# Minibinder design against a cysteine-rich secretory protein family protein from Paracoccus

Target sequence: MSHRKLTPALFALTALAACQAPITFPGQADQIGAARDTVLAACTADAPAAERMAFAVNEARQQRGKTLLQGDETLALIAQSHACDMLATGRATVAGSDGSNVVDRARRAEYDRCGVAQLVAVGGTPEGTVAGWLASDQHRVELLEQGARDFGVGVTRDANGRAWFSLVIGDTCR

Starting minibinder sequence: MRYRVITRVVDPDGEVFISEVVMTEEQLEKFLEILDPGVEVEIRRLNDDDDDDDDEEFVWINEG

The predicted pose of the binder on its target:
Amino acid sequence: MSHRKLTPALFALTALAACQAPITFPGQADQIGAARDTVLAACTADAPAAERMAFAVNEARQQRGKTLLQGDETLALIAQSHACDMLATGRATVAGSDGSNVVDRARRAEYDRCGVAQLVAVGGTPEGTVAGWLASDQHRVELLEQGARDFGVGVTRDANGRAWFSLVIGDTCR
Amino acid sequence: MRYRVITRVVDPDGEVFISEVVMTEEQLEKFLEILDPGVEVEIRRLNDDDDDDDDEEFVWINEG
């Protein structure tokens, strides 16, 4: 008798119509982890758009006499995961919804390097977004950084078809 | 001395472009020489270790 009623009633201080535990935390970390896994699984990459952006970045570098960046699977995962995070929050930002910056995310993914840079944008085409970064002296310098070696691109689309871009560039500390 | 630099630009169509880069002091000096009016920049100095959470925030916003 008391075994069942004590356990559910004591921890269900709110109406627990859902089977989830409404007790506020420490379960927050588990829910955030599960939500990120679900977001990654539910957040389909726009791989053709990512390929178009990667090509546009290297076209811009080649036209200006810079070395070409190499695609990196870890940086692509970092970039795509952040694009999905931006989609889920609806916010264009370099900060992760968990408070991480791109250095934290690269470290967590074990990208072993001296540094990483991230560029994000919302809207437009892959080529138009690269052109938008190039139109800013600040972002142009970052895109054309000669010490950069690796990159990864993530692109996803919201319900309105609007693209969310994340480009991550890796530096080898030369 | 290294710096985390966050740069935000809004184009004439209202689209937002944001970057985050860690720079050396020399790179930052060159970056600031070409800073366009109206570009928002947040700069945080990083200490001599790889600790990016405890640095004093140094924020500079170029409003034009």

Every structure and outcome here came from computational prediction, and no binding was measured.

## The strand pairing and the helix beside it

The first step, I18V, made predicted binding much weaker. In the binder's second strand, I18 had rested against the target's A92, V94 and V120 and formed a backbone hydrogen bond with V120. With valine, the binder could not be placed reliably, suggesting that this nonpolar patch needed isoleucine's extra reach. The starting design remained the baseline.

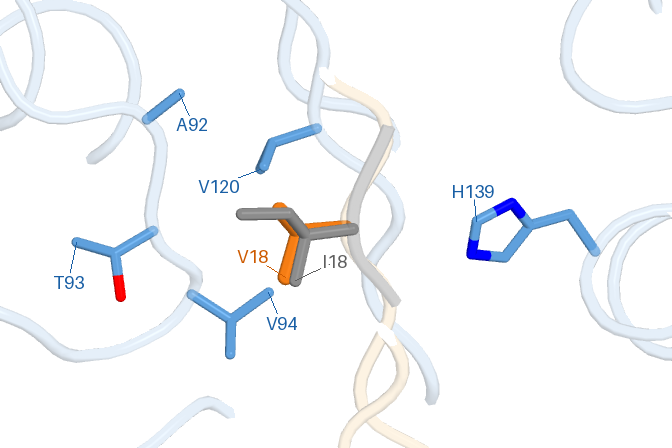
The binder's I18V change, with the old side chain in gray, the new one in orange and target residues A92, T93, V94, V120 and H139 in blue. In every panel, a dashed line is a polar contact in that particular model; the text goes by what most predictions agree on, which may be fewer bonds.

Q27R strengthened the modelled interaction and became the baseline. Q27, in the binder's helix, had made no consistent contact, whereas arginine formed salt bridges with the target's E142 and E145. The binder's S19 lost its hydrogen bond to E142, but pairing a positive charge with these acids apparently outweighed that loss.

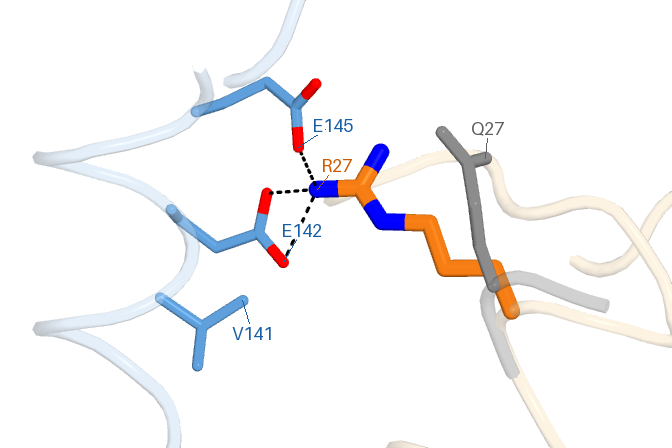
Q27R beside target residues V141, E142 and E145.

## Along the binder's first two strands

With T7H, predicted binding became much weaker, and the change was dropped. T7, in the first strand, had lain against the target's Q138; histidine left no dependable model of the complex. Its ring may have been too bulky, or less suited to a strand than the branched threonine.

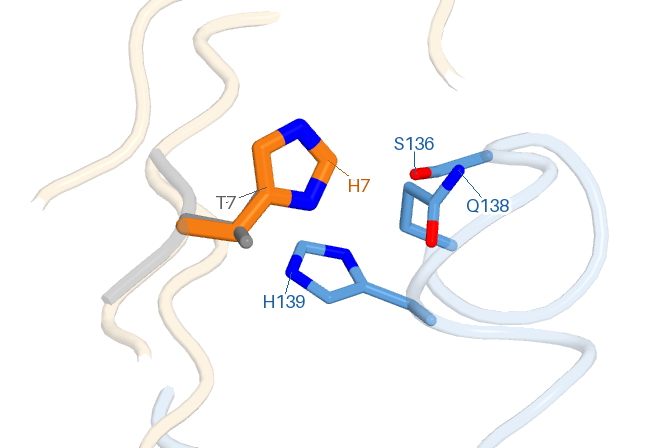
T7H with target residues S136, Q138 and H139.

E20I also weakened the modelled interaction sharply and was discarded. The binder's E20 had contacted the target's V94 and V102 while pairing backbone to backbone with Q118. Despite those nonpolar neighbors, isoleucine gave no reliable binding position. Glutamate had hydrogen bonded to the V102 backbone in the starting design, a role that a hydrocarbon side chain could not fill.

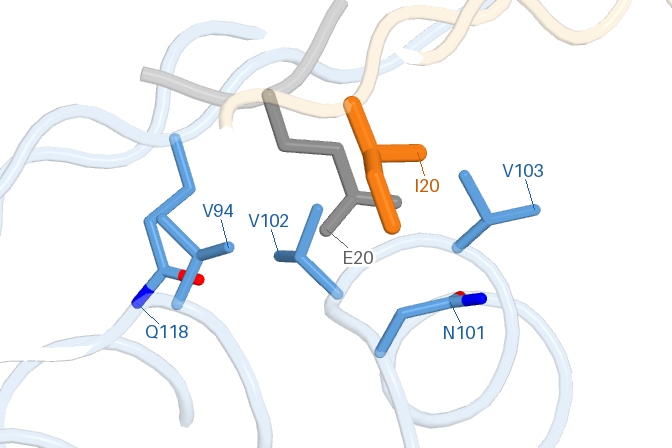
E20I among target residues V94, N101, V102, V103 and Q118.

E15I left predicted binding about the same, so the baseline stood. The binder's E15 had only grazed the target's V122, G123 and G124. Isoleucine settled against G123, but a glycine offers little surface to bury, which may explain the lack of gain.

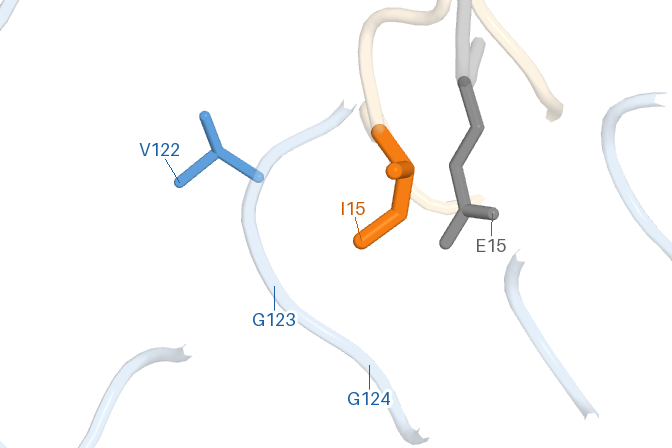
E15I near target residues V122, G123 and G124.

After R4T, predicted binding was far weaker, and arginine was retained. R4, in the binder's first strand, had merely brushed the target's N101 and V103, yet with threonine the complex could not be modelled with confidence. Those light contacts did not explain so large a loss.

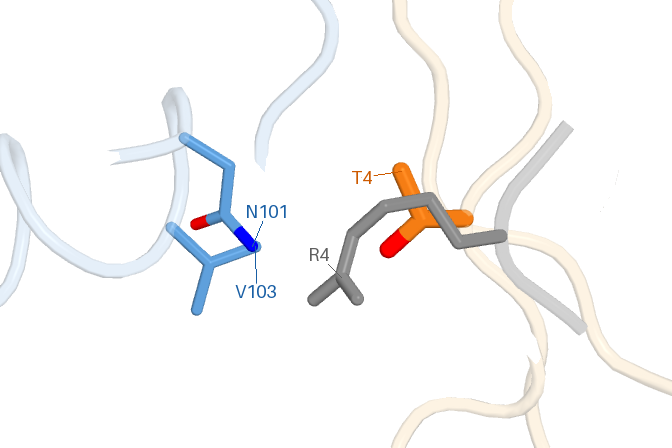
R4T near target residues N101 and V103.

I18Q made the modelled interaction much weaker and was not kept. Glutamine preserved the backbone pairing with the target's V120, touched T93 and V94, and added a hydrogen bond to the V94 backbone. However, it gave up isoleucine's packing against A92 and V120. Together with the valine result, this suggested that the site needed both sufficient size and nonpolar character.

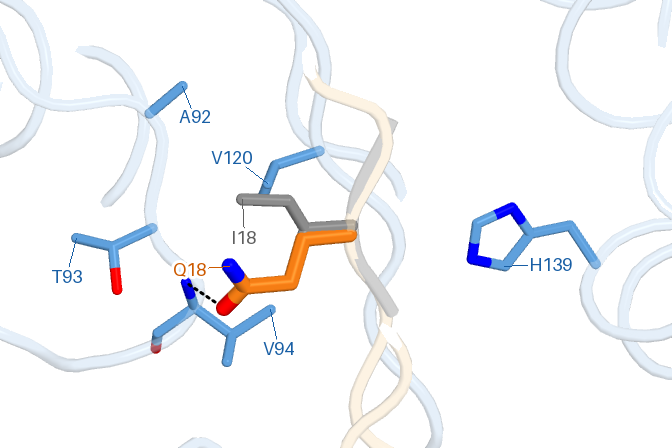
I18Q with target residues A92, T93, V94, V120 and H139.

## The target's glycine loop and the binder's acidic loop

E15R gave stronger predicted binding and joined Q27R in the baseline. Where glutamate had made only glancing contact, arginine lay against the target's G123 and hydrogen bonded to T129 and to the backbones of V122 and G123. Isoleucine had also reached G123 without benefit, so the gain probably came from arginine's ability to donate hydrogen bonds from the end of a long side chain.

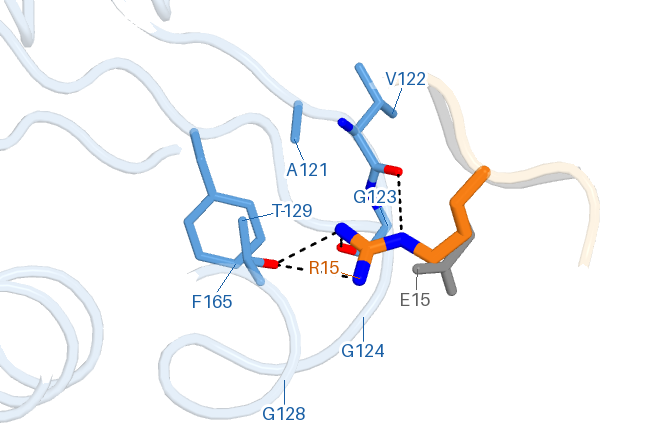
E15R with target residues A121, V122, G123, G124, G128, T129 and F165.

D49N had no appreciable effect on the modelled interaction and was left out. It removed a charge from the binder's aspartate-rich loop, where neither the old nor the new residue kept contact with the target.

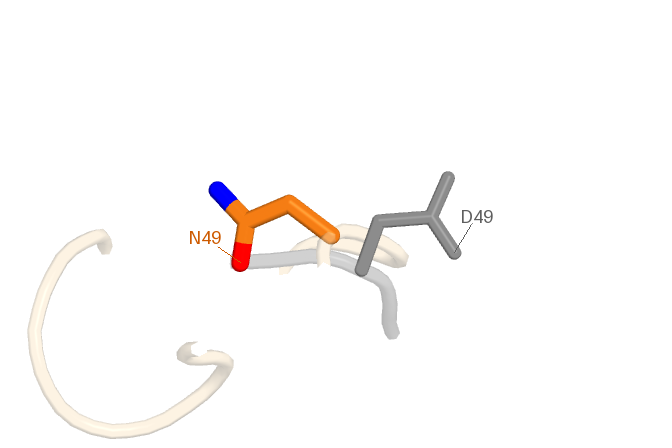
D49N, with no target residue close enough to be drawn.

## Around the target's W133 and H139

F17L weakened predicted binding greatly, so phenylalanine stayed. From the binder's second strand, F17 had spanned A121 on a target strand and T129, G132 and W133 on a target helix. Leucine kept G132 and W133 but lost A121 and T129, apparently covering too little of this surface. The binder's R15 also exchanged its hydrogen bond to the target's V122 backbone for one to the G128 backbone.

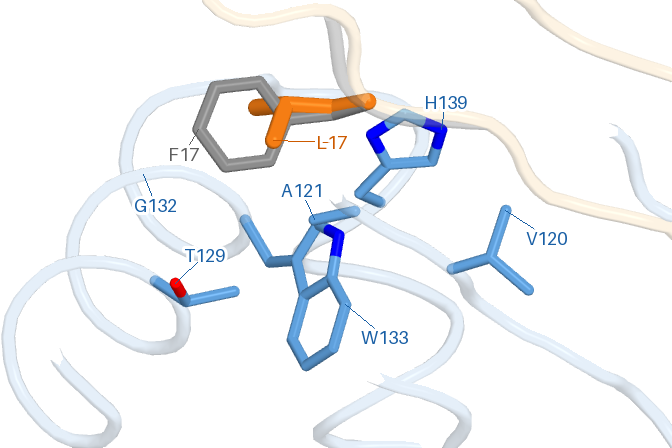
F17L with target residues V120, A121, T129, G132, W133 and H139.

Predicted binding was essentially unchanged by V9I, which was not adopted. V9, in the binder's first strand, had touched the target's S136 and H139, while isoleucine touched only H139. The extra carbon appeared to find nothing useful to fill.

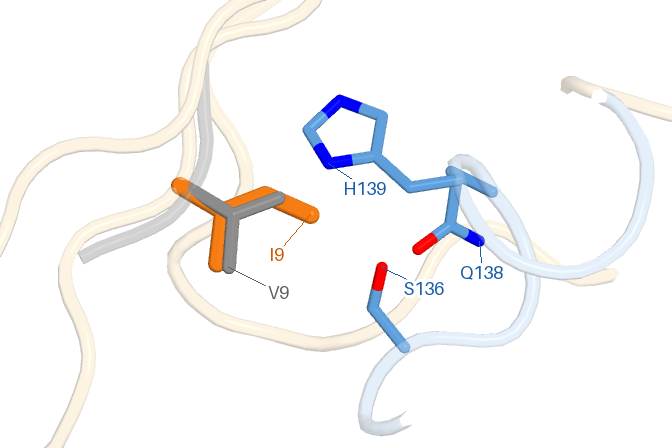
V9I beside target residues S136, Q138 and H139.

With F17A, the modelled interaction got far weaker, and the baseline was kept. Alanine only skimmed the target's V120, W133 and H139, and the binder's R15 again lost its bond to the V122 backbone. New contacts elsewhere, from the binder's V21 and D36 to the target's A117 and D137 respectively, evidently did not make up for the missing ring.

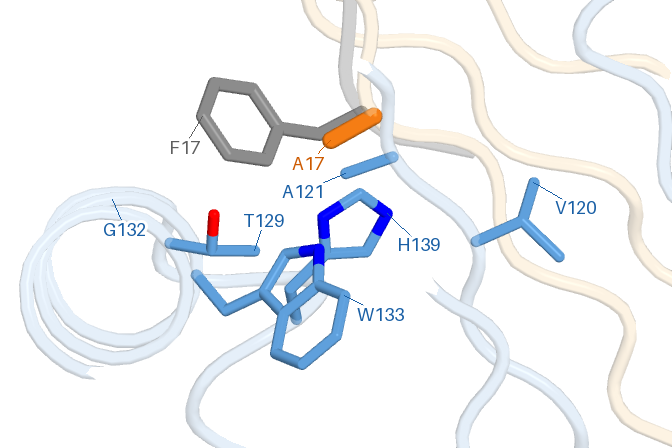
F17A with target residues V120, A121, T129, G132, W133 and H139.

T7Y led to much weaker predicted binding and was set aside. Threonine had fitted against the target's Q138, but tyrosine, like histidine, left the binder's placement uncertain. Both results were consistent with there being little room for a ring here.

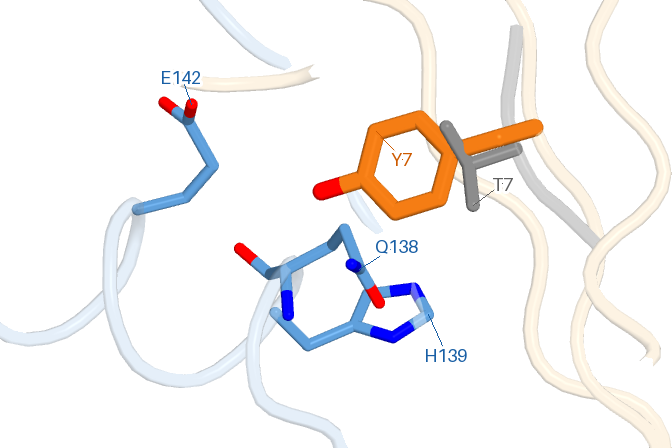
T7Y near target residues Q138, H139 and E142.

F17I made predicted binding far weaker and was rejected. In place of phenylalanine's contacts with the target's A121, T129, G132 and W133, there was no trustworthy bound arrangement. Nonpolar character alone seemed insufficient.

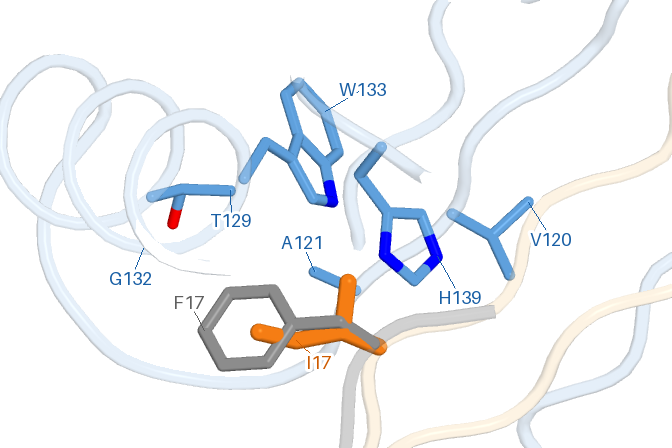
F17I with target residues V120, A121, T129, G132, W133 and H139.

The modelled interaction was likewise much weaker with F17V, and the baseline held. The shorter valine also gave no reliable complex. The losses with leucine, alanine, isoleucine and valine suggested that the surface beside the target's G132 and W133 needed a broad, flat side chain, although no other aromatic residue was tried.

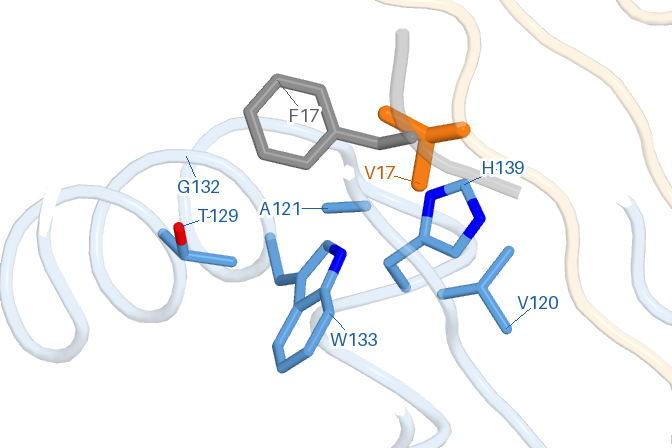
F17V with target residues V120, A121, T129, G132, W133 and H139.

## The binder's helix against the target's Q138

I34Y left the modelled interaction about as strong as before and was not carried forward. Both residues hydrogen bonded to the target's Q138 through the binder's backbone, which may explain why the side chain mattered little. The binder's R15 gained packing against the target's T129, without clear benefit.

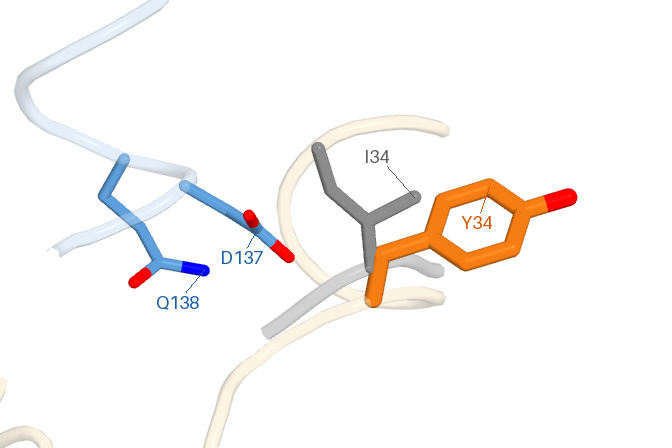
I34Y beside target residues D137 and Q138.

F31W made no clear difference to predicted binding, so the binder kept F31. Either ring leaned on the target's Q138, and the larger tryptophan found no additional partner.

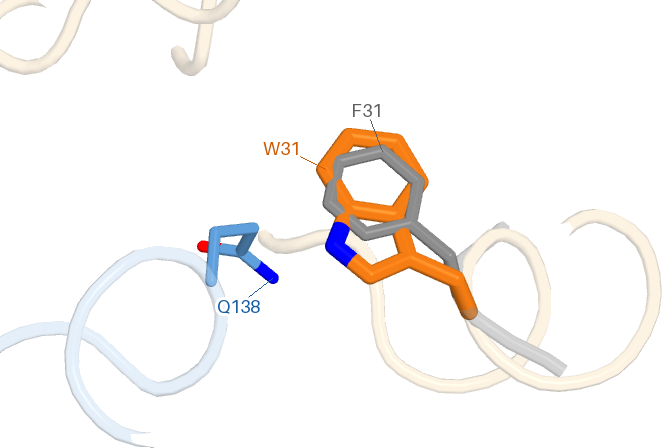
F31W beside target residue Q138.

## The whole interface

The best design was E15R/Q27R, with much stronger predicted binding than the starting design and a confidently modelled interface.

Final minibinder sequence: MRYRVITRVVDPDGRVFISEVVMTEERLEKFLEILDPGVEVEIRRLNDDDDDDDDEEFVWINEG

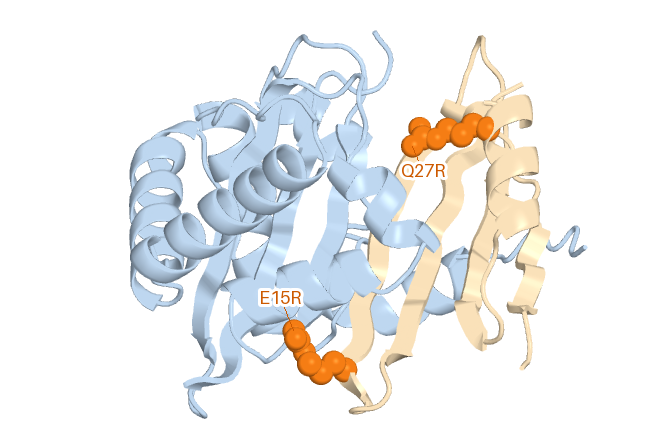
The final complex, with the target in pale blue, the binder in pale orange and the changed side chains, R15 and R27, as orange spheres.

The predictions favored a binder strand paired with the target's Q118 and V120 through the backbones of E20 and I18. Along that strand, they favored phenylalanine at 17 against the target's A121, T129, G132 and W133, isoleucine at 18 on the A92, V94 and V120 patch, and glutamate at 20 reaching the V102 backbone. Arginine was preferred at binder position 15, for hydrogen bonds to the target's V122, G123 and T129, and at 27, for salt bridges with E142 and E145.

The models argued against aliphatic replacements at binder position 17, a shorter or polar residue at 18, isoleucine at 20 and rings in place of the compact threonine at 7. They also favored keeping the binder's R4, for reasons its contacts did not reveal. Added bulk at binder positions 9, 31 and 34, or removal of the charge at 49, was tolerated but brought no predicted gain.